Engineer: How does a minibinder cover a greasy helical surface while accommodating the charged side chains and exposed backbone around it? That is the problem at this site on the Jg14371 protein of Pararge aegeria aegeria.

The target is: MTEHFGTGSMLLKMGIFDDPTCRACNEDVESMEHLLRECDGLAKKRLELLGVAYPQPEDYCASNLKASIKLLEWIFEAI

The starting binder is: SEFDKIFKKYKRILKEKGFSAKELTKLFMELQKDVFKALKKEIKKNPKKAKKIIKKAIKVMIEILKLMLNILNNQ

Folding the sequences together gives this model.
């Protein structure tokens, strides 16, 4: 709970975080692709569910359908 | 909306006969491209609702993936 997302007061000073719930909500039109493959705030969850922290498009595949659905459901609730 | 068009497209495609895992993976990759394009278009139309539009895109993708999962489980 303590400063995990903004492990430095510098991030708070820059106004990047004022709500520690989810950074993903602050992204623009490219954020769906970012959420699925690039967002650092989701890297741990993607690693947990998909087995890869920064997937390529091909890592979203038929063998990962259940995990992909769970990840998307988690993102839907978080943002 | 663009997302309703995407849902209708993939529901129609997935109604057809059996799909291999390779074919479903290809459809999943195409679905990602379609959703990203629609997302960009919808957000340009109404940038102030970007969060709501992103949530709708996620929901449509979830529903289509559930259809794909159902196909795998029943073949």
């Amino acid at each position: 709970m303590t400063e995990h997302f903004g492990t430095g007061s510098m991030l708070l000073k820059m106004g990047i975080f004022d709500d520690p719930t989810c950074r993903a909500c602050n992204e623009d039109v490219e954020s769906m692709e970012h959420l699925l493959r690039e967002c650092d705030g989701l890297a741990k969850k993607r690693l947990e569910l998909l087995g890869v922290a920064y997937p390529q498009p091909e890592d979203y595949c038929a063998s990962n359908l259940k995990a992909s659905i769970k990840l998307l459901e988690w993102i839907f609730e978080a943002i | 909306s663009e997302f309703d068009k995407i849902f209708k497209k993939y529901k129609r495609i997935l109604k057809e006969k059996g799909f291999s895992a390779k074919e479903l993976t290809k459809l999943f990759m195409e679905l990602q491209k379609d959703v990203f394009k629609a997302l960009k278009k919808e957000i340009k139309k109404n940038p102030k609702k970007a969060k709501k539009i992103i949530k709708k895109a996620i929901k449509v993708m979830i529903e289509i993936l559930k259809l794909m999962l159902n196909i795998l489980n029943n073949q």

Analyst: Every structure and binding verdict here comes from computation rather than measurement.

Engineer: Relative to the start, is the binder with T25I, Q32L and K55Y tighter or looser?

Analyst: Far looser, by prediction. Binder T25 and K55 originally hydrogen-bond to the backbone of target A62 and F76, while Q32 only grazes the target. Isoleucine lacks threonine's hydroxyl, which may matter, but the variant has no reliable placement to inspect.

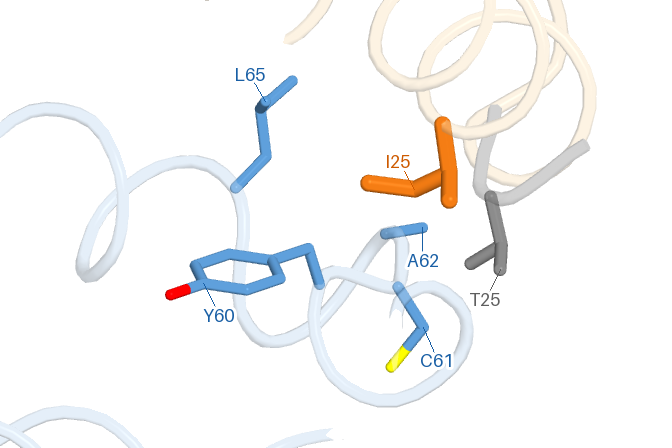
T25I is shown with the old side chain gray, the new one orange, and target Y60, C61, A62 and L65 blue. In every panel, a dashed line is a polar contact in that particular model; a bond that most other predictions lack is treated as absent in the text.

Engineer: What happens to binding with L39G, I58S and I62L?

Analyst: It is predicted to get much weaker, with no dependable pose. Binder L39 and I58 originally meet target M32, and I58 and I62 share target L72. Glycine and serine plausibly remove too much of that hydrophobic cover.

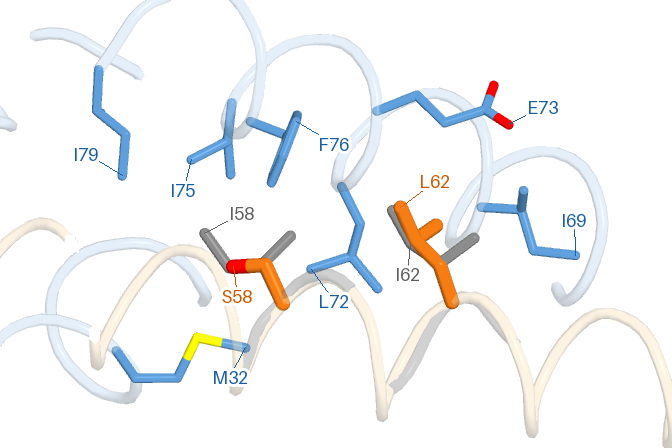
I62L and I58S are overlaid on the earlier pose beside target M32, L72 and F76.

Engineer: Does the Q32L, F36V variant show enhanced affinity?

Analyst: No, predicted affinity is diminished. The new leucine reaches target M32 and E33, but valine keeps only M32 of the phenylalanine's partners, dropping E33 and L36. Binder T25 also loses its hydrogen bond.

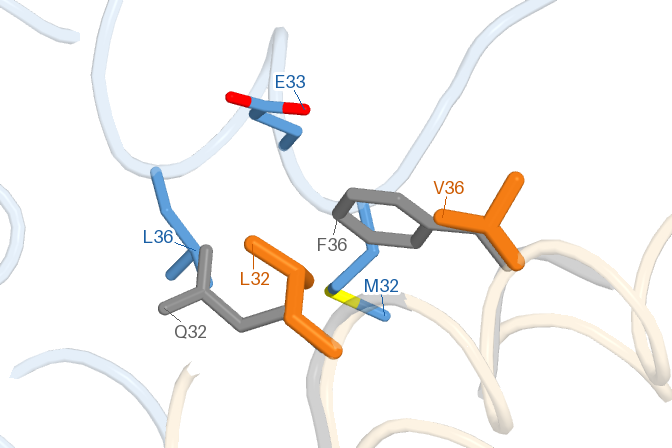
F36V and Q32L appear by target M32, E33 and L36, with the old binder overlaid on the new pose.

Engineer: Would skipping Q32D with L65E mean missing a better binder?

Analyst: No, modelled binding declines sharply. The aspartate finds no lasting partner. The glutamate keeps leucine's contacts with target L65 and I69 and hydrogen-bonds to S68, but the binder shifts. A charge against those hydrocarbon side chains probably costs more than the bond repays.

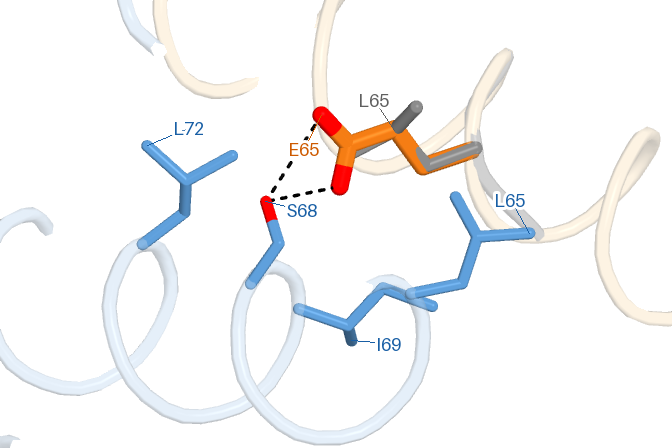
L65E appears by target L65, S68 and I69, with the old binder overlaid on the new pose.

Engineer: Would K51R with I54L leave binding unaffected?

Analyst: No, it is expected to rise, so both edits carry forward. These third-helix positions initially rest on target I79. Arginine only brushes it, while leucine keeps it and adds target M32, a possible source of the gain.

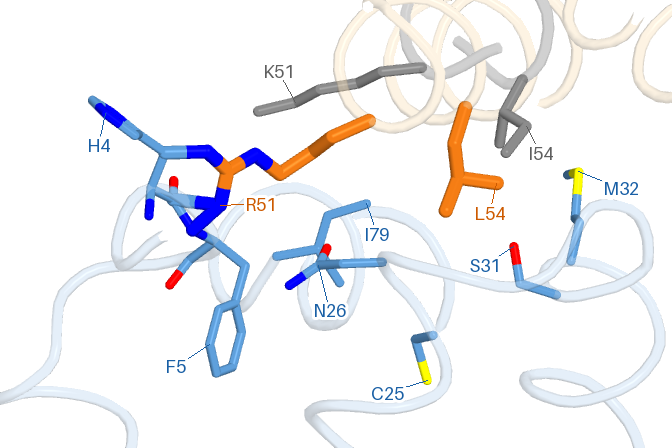
I54L and K51R are shown with target S31, M32 and I79.

Engineer: Does the A21F, M61I, L65I variant bind more tightly than the best design so far?

Analyst: No, computed binding is far weaker, and the pose is uncertain. Beforehand, binder A21 skims target A62, M61 meets target M32 and L72, and L65 meets target L65 and I69. Isoleucine's branching near the backbone may fit poorly, or the added ring may interfere.

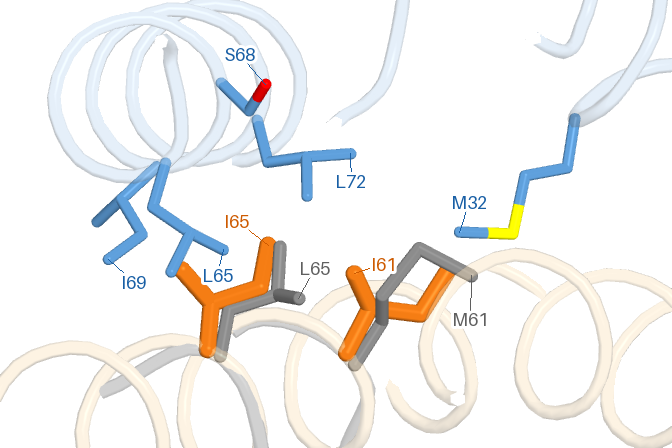
L65I and M61I are overlaid on the earlier pose beside target M32, L65, I69 and L72.

Engineer: Is the variant with T25V, L54Q and I58L tighter or looser?

Analyst: Looser, in the prediction. Valine keeps target C61 but forfeits the hydrogen bond to A62. Glutamine trades target M32 and I79 for a hydrogen bond to E30, and leucine exchanges target L72 for I75 and I79. Their separate effects are unresolved.

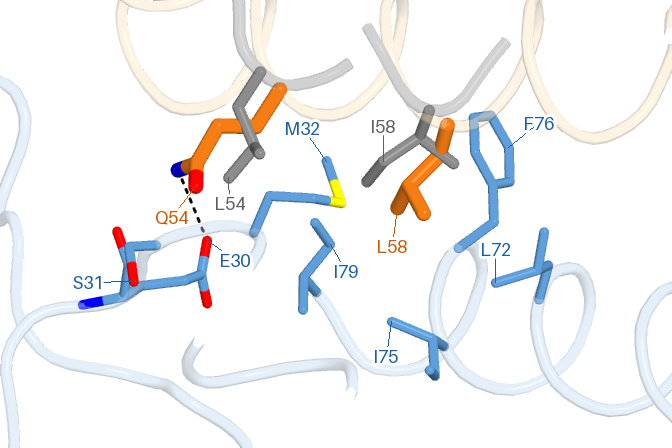
I58L and L54Q are shown with target E30, M32, F76 and I79.

Engineer: What happens if we go with K55M and K66E?

Analyst: Predicted binding gets much weaker. Methionine still touches target F76 and I79 but loses lysine's hydrogen bond to the backbone. Glutamate replaces a salt bridge to target E73 with a like charge, and that repulsion may help explain why the binder moves.

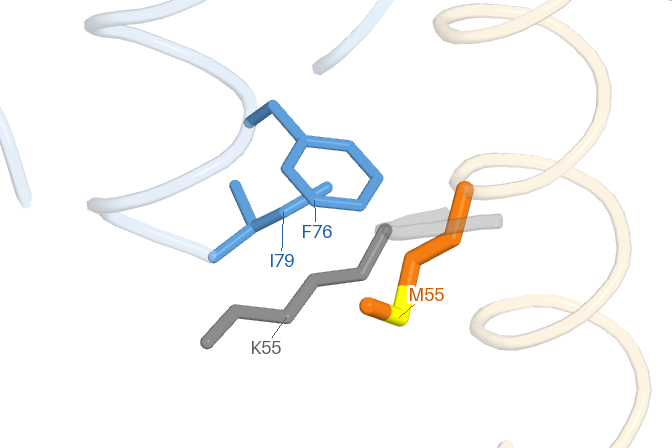
K55M is shown beside target F76 and I79.

Engineer: Does T25S with F28N enhance affinity?

Analyst: No, computed affinity falls. In the binder's second helix, serine preserves threonine's contacts. Asparagine, however, replaces a ring lying against target Y60, C61, L65 and S68 with a hydrogen bond to the Y60 backbone. Lost nonpolar contact is the likelier cause.

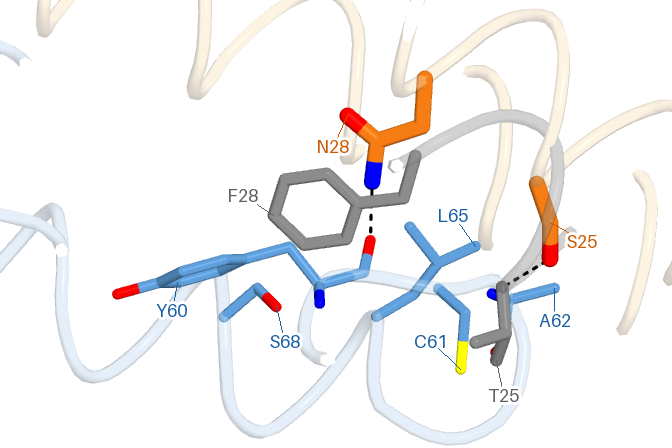
F28N and T25S are shown with target Y60, C61 and A62.

Engineer: Would passing over T25S, F28I and M29Y mean missing a better binder?

Analyst: Yes, it is predicted to bind better and becomes the best design so far. Serine again keeps its hydrogen bond, and isoleucine retains target Y60 and C61. Tyrosine spans target P57 and E58, where methionine meets only E58, and binder Q32 gains a hydrogen bond to the P57 backbone. This broader coverage may outweigh losing the phenylalanine.

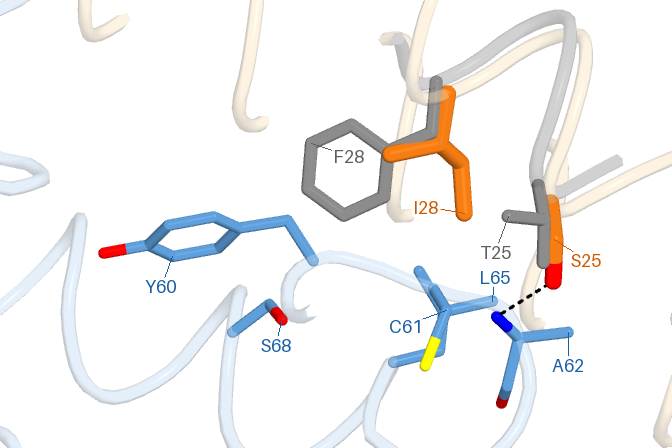
F28I and T25S are shown with target Y60, C61 and A62.

Engineer: Is it true that L54F with L69F leaves binding unaffected?

Analyst: No, modelled binding drops. The ring at binder 54 exchanges target E30 and I79 for V29 and S31, while the ring at 69 keeps target L65 and K66 but loses I69. Both may be too bulky.

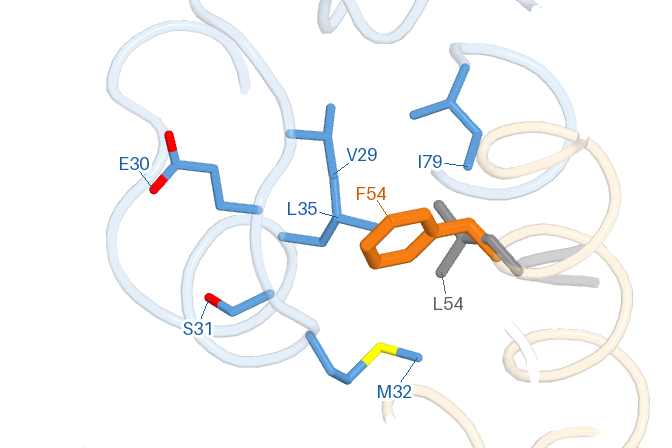
L54F is shown with target V29, S31, M32 and L35.

Engineer: Does the Y29M, I58Q variant bind more tightly?

Analyst: No, it is predicted to be far weaker. Methionine lets go of target P57 and E58, glutamine keeps target F76 but loses M32 and L72, and the binder changes position. As with serine earlier, a polar group seems ill suited to binder 58, though neither edit occurs alone.

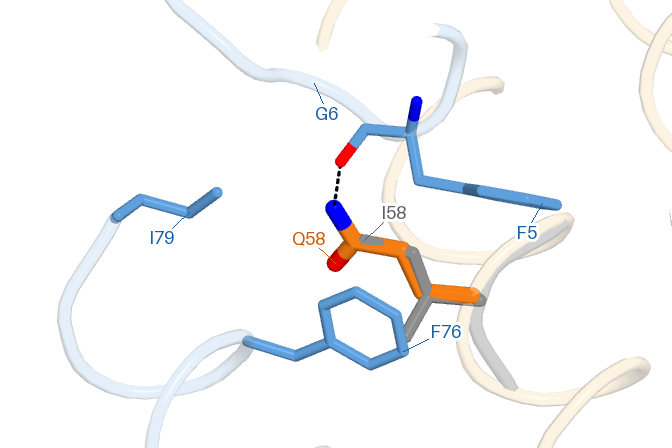
I58Q appears by target F76 and I79, with the old binder overlaid on the new pose.

Engineer: Is the I58L, K66R variant tighter or looser than the best design so far?

Analyst: Neither; predicted affinity is about the same, and the edits are not kept. Leucine retains target M32 and F76 while swapping L72 for I75 and I79. Arginine preserves the salt bridge to target E73. Conserving the chemistry appears sufficient here.

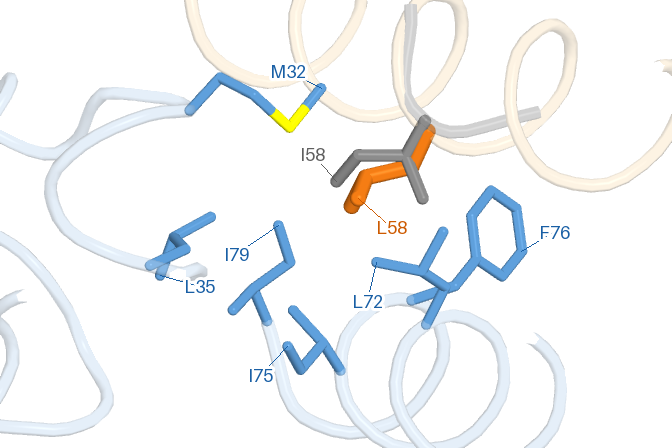
I58L is shown with target M32, L72, I75 and F76.

Engineer: What happens to binding with L39Q and L54V?

Analyst: It improves in the prediction, and both edits carry forward. Glutamine keeps leucine's contact with target M32, hydrogen-bonds to its backbone and reaches S31. Valine withdraws from target M32, L35 and I79 to lie against E30 and S31. An amide able to satisfy exposed backbone may explain the gain, but valine could contribute.

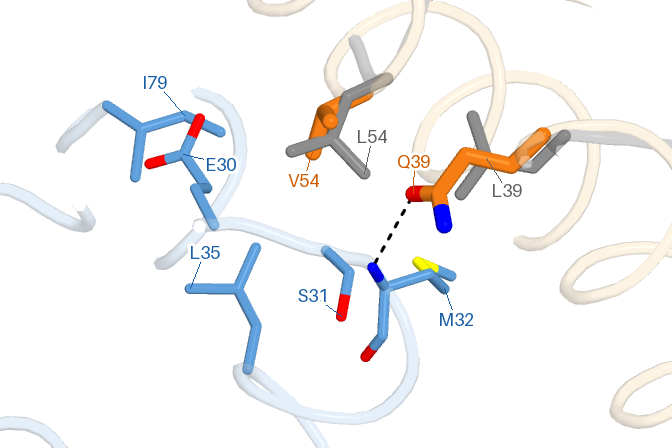
L54V and L39Q are shown with target E30, S31 and M32.

Engineer: Does the K48L, K55R variant show enhanced affinity?

Analyst: No, computed affinity is comparable, so neither edit stays. Binder loop position 48 hardly reaches the target with either side chain. Arginine keeps lysine's hydrogen bond to the backbone of target F76 and adds one to I79, without evident benefit.

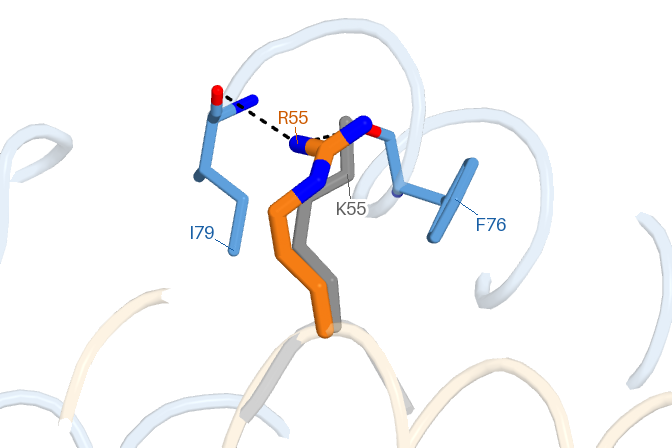
K55R is shown beside target F76 and I79.

Engineer: Would leaving out Q39L with L69F mean missing a better binder?

Analyst: No, predicted binding declines. Leucine gives up target S31 and the hydrogen bond to M32, while phenylalanine keeps target L65, K66 and I69. The lost bond is a plausible cause, although L69F also occurs in an earlier weaker variant.

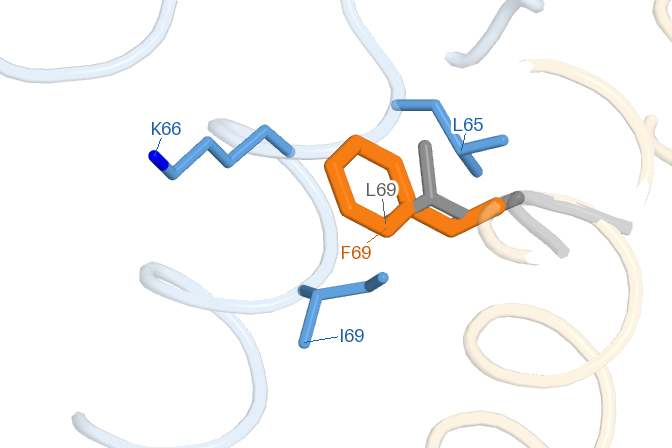
L69F is shown with target L65, K66 and I69.

Engineer: Which design comes out best overall?

Analyst: The one carrying T25S, F28I, M29Y, L39Q, K51R and I54V. It is predicted to bind far better than the start, with a confidently modelled interface.

Its sequence is: SEFDKIFKKYKRILKEKGFSAKELSKLIYELQKDVFKAQKKEIKKNPKKARKIVKKAIKVMIEILKLMLNILNNQ

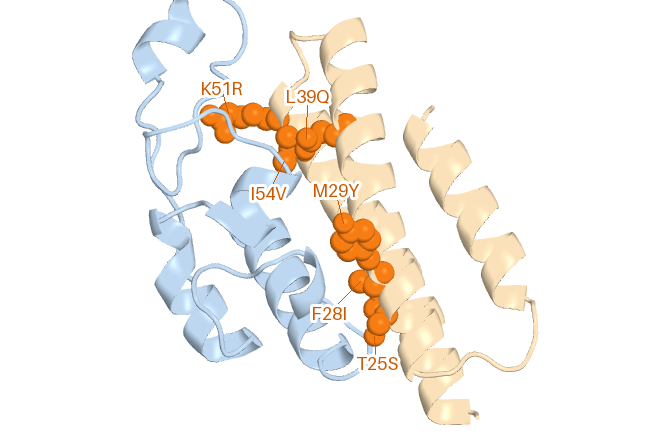
The final complex shows the target pale blue, the binder pale orange, and side chains that differ from the start as orange spheres.

Engineer: What does this target want from a binder?

Analyst: The predictions favor a hydrophobic center, with binder F36, I58, M61, I62, L65 and L69 covering target M32, L36, L65, I69, L72 and F76. Alongside it, they favor a nonpolar residue at binder 28 and tyrosine at 29, against target P57 to C61.

Around that center, they favor hydrogen bonds to target backbone, from serine or threonine at binder 25, glutamine at 32 and 39, and lysine or arginine at 55. Positive charges at binder 51 and 66 pair with target E30 and E73, and a modest aliphatic side chain suits binder 54.

They disfavor polar residues at binder 28, 58 and 65, an acid at 66, shrinking 36, and rings at 54 and 69. Because the edits come in groups, each single-position preference remains an inference.